Interviewer: A tyrosine is the lone aromatic residue in this largely helical site on a tail assembly chaperone from Oscillospiraceae.

The target sequence is: MEKLIFDSGIREFQINDNGVLRFNPGDPNVYARLMESGEKIQKVESELLAKAETAISADQEENNGAAMLQLMAEADRKVKEILAWIFGADNDFDKIFAGVNLMAVGANGERVLTNFLSALLPIVQEGAEKCARQQISAATTQAKGNRAQRRAAAKK

The starting nanobody is: EVQLVESGGGLVQAGDSLRLSCTASGRLSSLNVVAWFRQAPGKEREFVSVISWSGGRTDYADSVRGRFSISADSAKNTVYLQMNSLKPEDTAVYYCAVGWWAQFLNPGRAESYDHWGQGTQVTVSS

Predicted starting complex, target first:
Amino acid sequence: MEKLIFDSGIREFQINDNGVLRFNPGDPNVYARLMESGEKIQKVESELLAKAETAISADQEENNGAAMLQLMAEADRKVKEILAWIFGADNDFDKIFAGVNLMAVGANGERVLTNFLSALLPIVQEGAEKCARQQISAATTQAKGNRAQRRAAAKK
Amino acid sequence: EVQLVESGGGLVQAGDSLRLSCTASGRLSSLNVVAWFRQAPGKEREFVSVISWSGGRTDYADSVRGRFSISADSAKNTVYLQMNSLKPEDTAVYYCAVGWWAQFLNPGRAESYDHWGQGTQVTVSS
């Protein structure tokens, strides 16, 4: 089987001391899926909280911890699937995070997911800005008229 | 469903300070952002500032950077906009909106915010 080799712009990022995330930070499709992912992730968090409320019982307090842990495991699987949808199915987020539950709380009191996304934001922002500048520059060179500043959102 | 209520608007003189509040009625996700927009009569709605509901990340429009400060109080489910050194051109109806954390990639895109408040009037006399 022959291998077709070309530069796809994919970069590799070591996630803590664990796995490697592979994606192109300047890919407009990654940007679009990130912008669309909010409803999906909010739904997972809302379902977790709603199920926790209905599953947690004052009458059986010793079972509440196990029930909560099982609900968090379900939420973690769903979030890792959403991340794979965003960044590409070749990324196994369970391996990338070495099995860490993304809905669990880290040392700073935030969910692990929130910490990861906050660390990732500058990388995606830089990639998106660079891509937009290159496309605007190419269009300006070939076309005399510049697009309206409002519709030239790519410069951001 | 999240409902947003702005308060704290009023009539002030140029150079004065004013603090706006945006209180949410429902639970906000740690992955939400809250933004302030403003709209002067006859003009388009424009971005003012945005804050992550958690994580402490903020951004500002150039026209207000250094004069305005955004903050959040999760215990009160409230976001504040501290407006210092007010100018007559800051006169507008100020709206708060809730969006998804990825809005930091393009915070001025009003179409992408899910929920909006009713607005509070700020008037700065010369």

With each chain numbered sequentially, not by an antibody scheme, how do they meet?

Designer: All structures and outcomes here are computed rather than measured, so real binding may differ. That tyrosine, target Y31, forms a nonpolar surface with L34, M35, I41, L117, L121 and V124. The binder's CDR3 loop covers it with W100, W101, A102, F104 and L105. Serines in CDR1 and CDR2 hydrogen-bond to target E45, T114 and E110.

Interviewer: What does L105->I do in CDR3?

Designer: Predicted affinity is about the same. Leucine rests against target Y31, M35, L121, V124 and Q125. Its isomer keeps only Y31 and V124, while the backbone of binder F104 gains a hydrogen bond to target Q125, which may compensate. The starting sequence remains the working design.

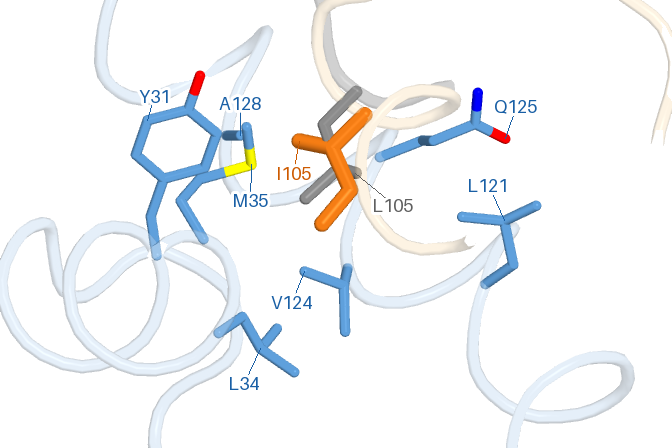
L105->I, with the old side chain gray, the new one orange and target residues, including Y31, M35 and V124, blue. Here and below, any dashes link polar atoms that lie close in one sampled model; the text counts only contacts that most of the models share.

Interviewer: And W101->L, in the same loop?

Designer: The calculation favors it, and it enters the working design. Tryptophan lies against target L34, L117 and L121, whereas leucine only grazes T114, L117, S118 and L121. Binder R57 and F104 also lose their packing with target L121. A smaller nonpolar group may be easier to accommodate, but the contacts don't explain the gain.

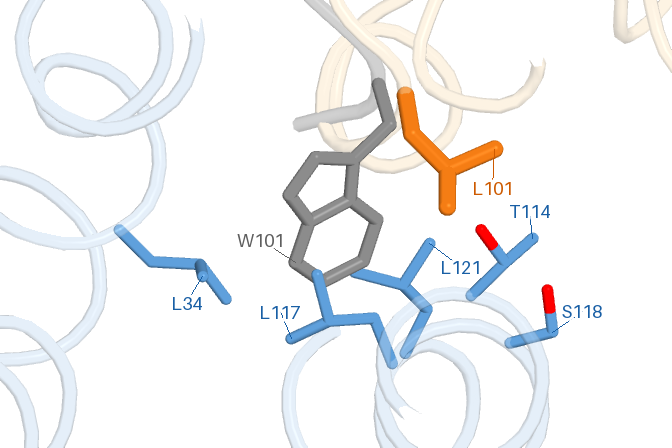
W101->L beside target L34, T114, L117, S118 and L121.

Interviewer: With L101 in place, how does L105->I fare?

Designer: Computed binding hardly moves, so leucine stays. Isoleucine gives up target L34 but holds Y31, M35, L121, V124 and Q125. Either shape seems able to cover this patch.

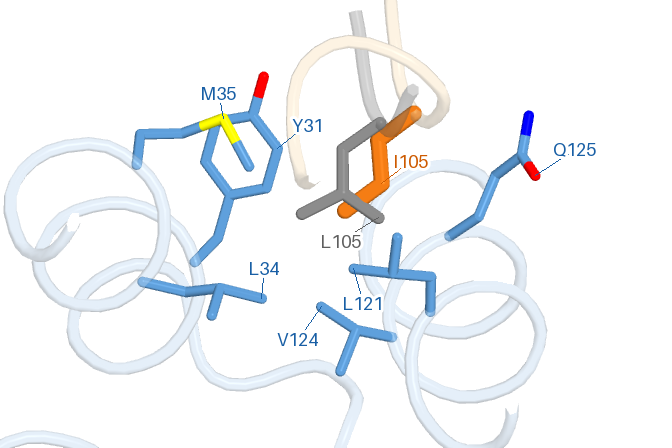
L105->I among target Y31, L34, M35, L121, V124 and Q125.

Interviewer: What about L101->V + L105->I?

Designer: That variant is a poorer predicted binder. Valine brushes target L117 and L121 but no longer reaches T114 or S118. Binder I105 keeps most of leucine's contacts and adds a backbone hydrogen bond to target Q125. Since isoleucine alone is neutral in this design, the shorter side chain at 101 is the likely cause.

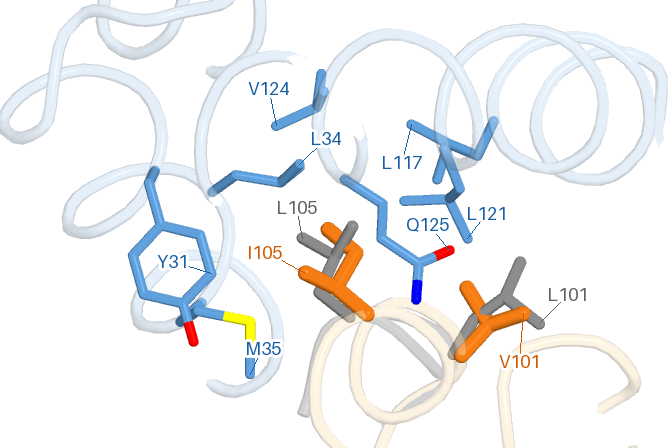
L101->V + L105->I with target residues including Y31, L117, L121 and Q125.

Interviewer: Suppose CDR1 and CDR3 change together, with N32->S + L105->Y?

Designer: Predicted affinity decreases. Binder residue 32 just skims target Q42 either way. Tyrosine keeps target L121 but leaves leucine's other partners, instead meeting P122 and hydrogen-bonding to the S118 backbone. CDR1 contacts rearrange, and binder W100 loses its hydrogen bond to the target L34 backbone. The larger, more polar ring may not fit leucine's place, though neither replacement is tested alone.

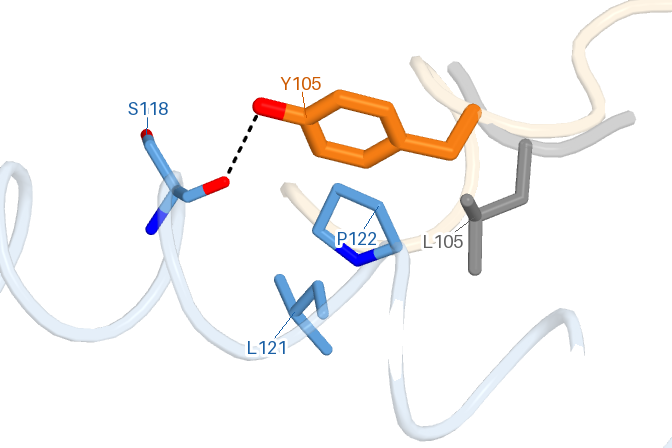
L105->Y near target S118, L121 and P122, with the old binder overlaid on the new pose.

Interviewer: What happens with L101->A?

Designer: Computed binding goes down sharply. Of leucine's four light contacts, alanine retains only target L121, and binder L105 loses target V124. Taken with valine and tryptophan, this suggests that position 101 needs a medium-sized nonpolar side chain, with reach but limited bulk.

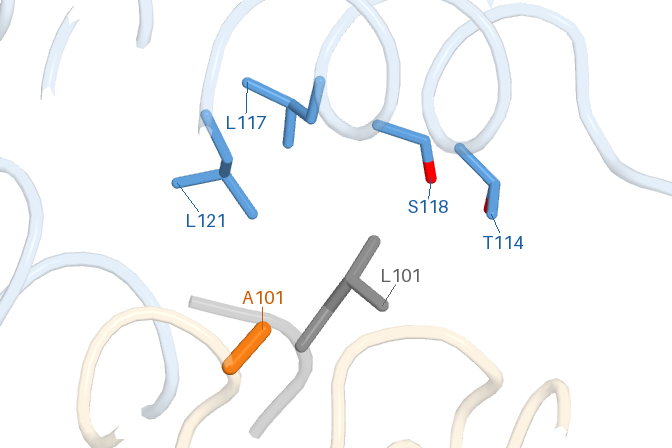
L101->A facing target T114, L117, S118 and L121.

Interviewer: And next door, W100->L?

Designer: It is expected to be a much weaker binder. Tryptophan spreads over target S37, G38, I41 and L117 and hydrogen-bonds to the L34 backbone. Leucine meets only G38 and Q42, and binder D114 ends up near the similarly charged target E39. A glycine leaves room on a helix surface, which a broad, flat ring probably fills well. Leucine has neither that shape nor the ring's NH donor.

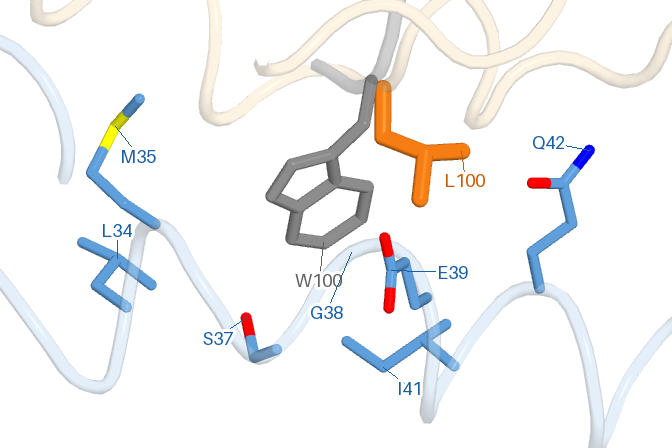
W100->L with target residues including L34, S37, G38, I41 and Q42.

Interviewer: How does Q103->P + L105->G come out?

Designer: The calculation strongly disfavors it. Binder Q103 loses a slight contact with target M35, and glycine abandons the whole patch that L105 covers. The binder shifts, and its W100 loses both the backbone hydrogen bond and target L117. Lost nonpolar contact could be responsible, as could an altered CDR3 shape, since proline restricts a backbone and glycine loosens it. The two effects can't be separated here.

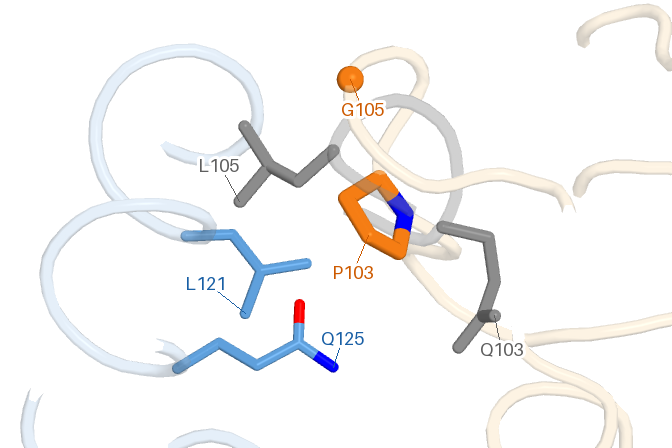
Q103->P + L105->G near target L121 and Q125, with the old binder overlaid on the new pose.

Interviewer: Over in CDR1, what does S29->E do?

Designer: It makes a poorer predicted binder. Serine hydrogen-bonds to target E45, whereas glutamate puts a negative charge beside that acid. Repulsion and the lost bond plausibly outweigh a new hydrogen bond between the binder L105 backbone and target Y31.

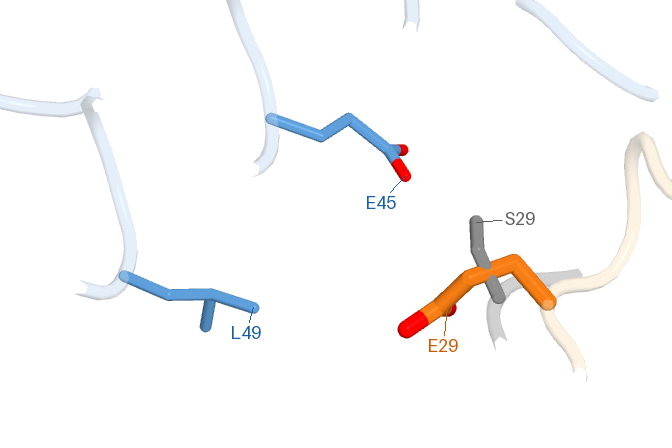
S29->E next to target E45 and L49.

Interviewer: What about D114->G, toward the end of CDR3?

Designer: Predicted affinity is essentially unchanged, and the working design keeps aspartate. It has only a glancing contact with target Q42, and glycine has no lasting contact, so there seems little to lose.

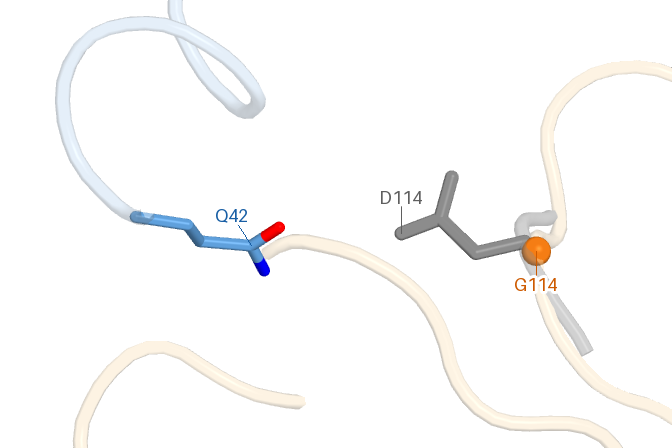
D114->G shown with target Q42.

Interviewer: And S29->K + S30->G in CDR1?

Designer: The calculation has no real preference, so both serines stay. Their hydrogen bonds to target E45 and T114 disappear. Lysine brushes target L49 without forming a salt bridge to E45, and glycine lightly meets E110 and T114. Either those bonds contribute little or the replacements offset each other.

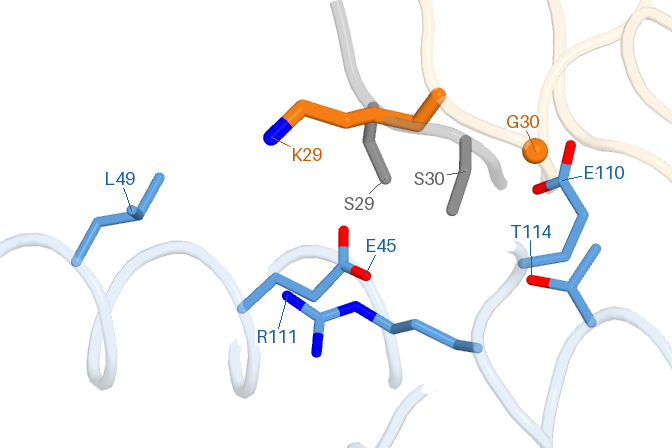
S29->K + S30->G among target E45, L49, E110, R111 and T114.

Interviewer: Back in CDR3, what comes of F104->D?

Designer: Predicted affinity decreases greatly. Phenylalanine only skims target L121 and Q125, but aspartate makes no stable contact, and binder L105 loses target L34 and V124. The ring may support the loop's shape, and a charge is probably unwelcome beside this nonpolar surface.

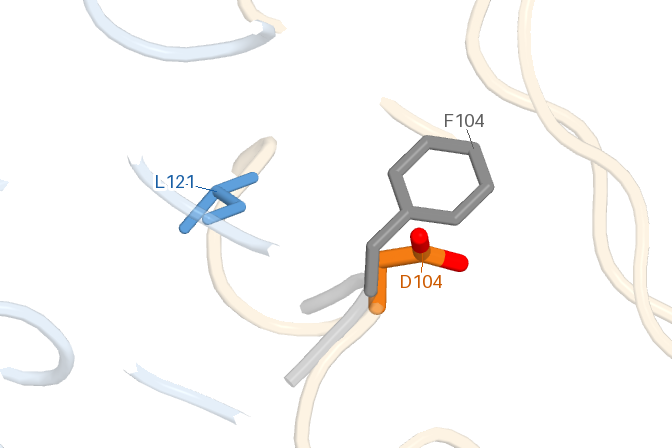
F104->D shown with target L121.

Interviewer: How about D114->S?

Designer: Computed binding stays about level, and the replacement isn't carried forward. Like glycine, serine drops the faint contact with target Q42, which suggests again that this binder position matters little to the interface.

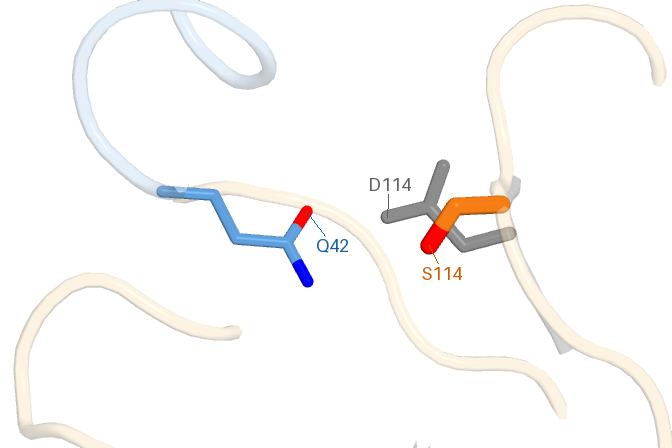
D114->S shown with target Q42.

Interviewer: What does S52->L do in CDR2?

Designer: Computed binding goes up, and L52 joins L101 in the working design. Serine has no persistent target contact, while leucine reaches target L121. Binder F104 also settles against L121, although binder L105 loses target L34. The gain may come from enclosing L121 more fully in nonpolar side chains.

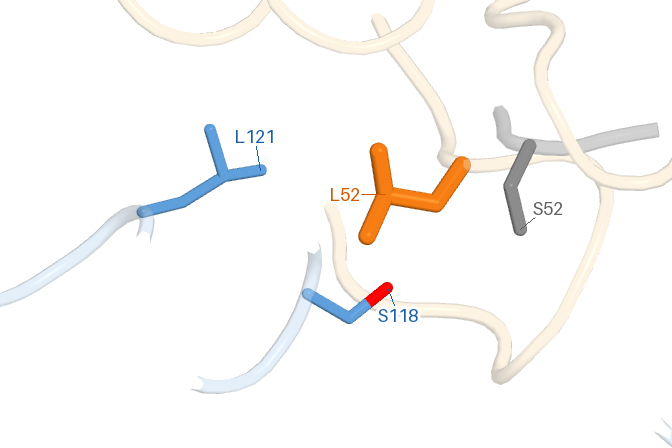
S52->L beside target S118 and L121.

Interviewer: From there, what about F104->G?

Designer: That is a far poorer predicted binder. Removing the ring ends its packing with target L121. Binder L52 also loses L121, and binder L105 loses target V124. As with aspartate, the damage spreads to other residues, so phenylalanine appears to help position them.

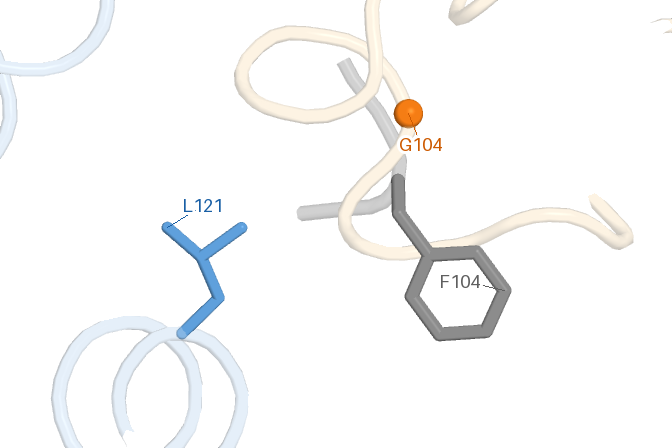
F104->G shown with target L121.

Interviewer: And N106->D, further along CDR3?

Designer: It is expected to bind about equally well, so asparagine stays. The two side chains are similar in shape, and both sit lightly against target Y31 and M35. The added charge seems tolerated at this fringe.

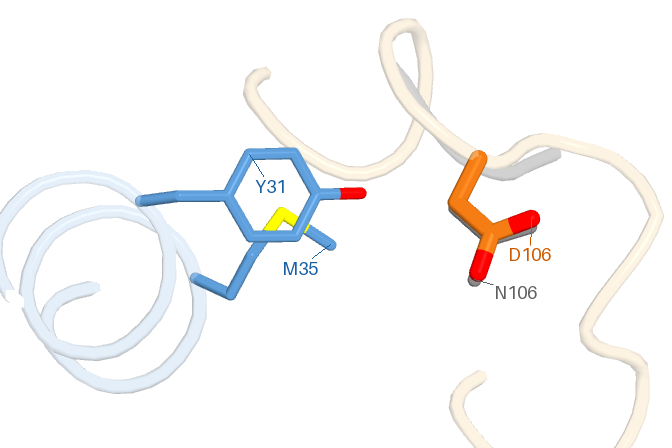
N106->D near target Y31 and M35.

Interviewer: What is the effect of S30->V in CDR1?

Designer: It is heavily disfavored by the calculation. Serine nestles against target T114 and hydrogen-bonds to it, while valine leans on R111 instead. Binder L52 loses target L121, although binder G55 and L105 gain contacts with target E110 and L34, respectively. The earlier glycine variant also lacks the T114 bond without such a cost, so valine's branched bulk may be the greater problem.

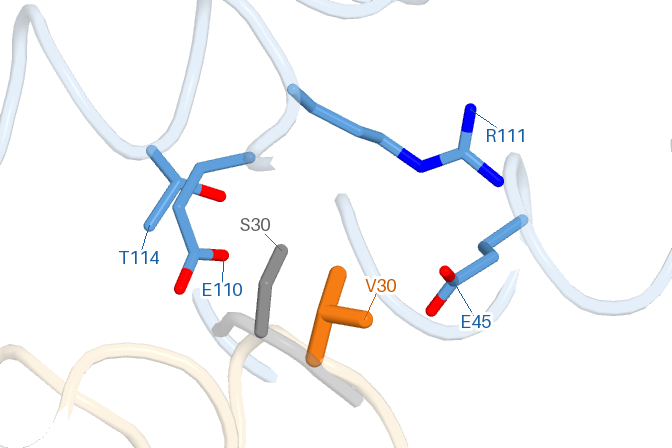
S30->V among target E45, E110, R111 and T114.

Interviewer: How does L28->I + L105->I fare?

Designer: Predicted affinity increases, and both replacements enter the working design. Binder residue 28, in CDR1, has no stable target contact before or after, and I105 meets the same five target residues as leucine. Elsewhere, binder R27 gains a salt bridge to target E45, and target Q42 gains a hydrogen bond from binder N32 and packing from W100. Binder L52 loses its hold on target L121. I28 may adjust CDR1 indirectly, but it is never tested alone, and I105 is neutral only in earlier designs, so the credit belongs to the pair.

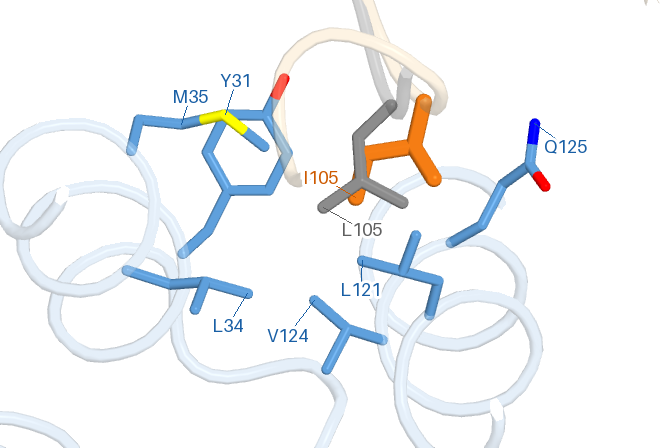
L105->I surrounded by target Y31, L34, M35, L121, V124 and Q125.

Interviewer: Which design comes out best overall?

Designer: The one carrying L28->I + S52->L + W101->L + L105->I. It is expected to be a much stronger binder than the start, and its interface is predicted with confidence.

Its sequence is: EVQLVESGGGLVQAGDSLRLSCTASGRISSLNVVAWFRQAPGKEREFVSVILWSGGRTDYADSVRGRFSISADSAKNTVYLQMNSLKPEDTAVYYCAVGWLAQFINPGRAESYDHWGQGTQVTVSS

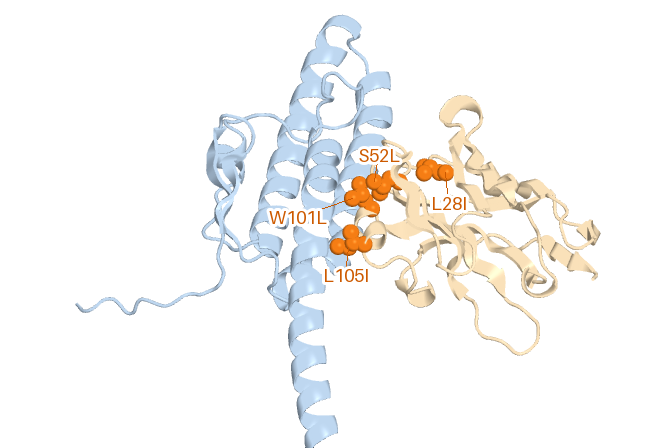
The whole final complex, with the target pale blue, the binder pale orange and side chains that differ from the start as orange spheres.

Interviewer: So what does this target want from a binder?

Designer: The predictions favor a nonpolar CDR3 fitted closely to the helices. That means tryptophan at binder 100, lying over target G38 and bonding to the L34 backbone, and leucine at 101 against target L117 and L121. Phenylalanine is preferred at 104, even where its own contacts look slight, and leucine or isoleucine at 105 covers target Y31, M35 and V124. Leucine at binder 52 is also favored, though its direct contact doesn't persist.

Around that core, the best model has polar partners: binder R27 and S29 for target E45, S30 for target T114, N32 for target Q42, and S54 for target E110. Binder positions 106 and 114 tolerate the replacements tried. The predictions argue against an acid at binder 29, valine at 30, anything shorter than leucine at 101, and removing the aromatic ring at 100 or 104. Tyrosine or glycine at 105 also looks unfavorable, though each appears only alongside another replacement.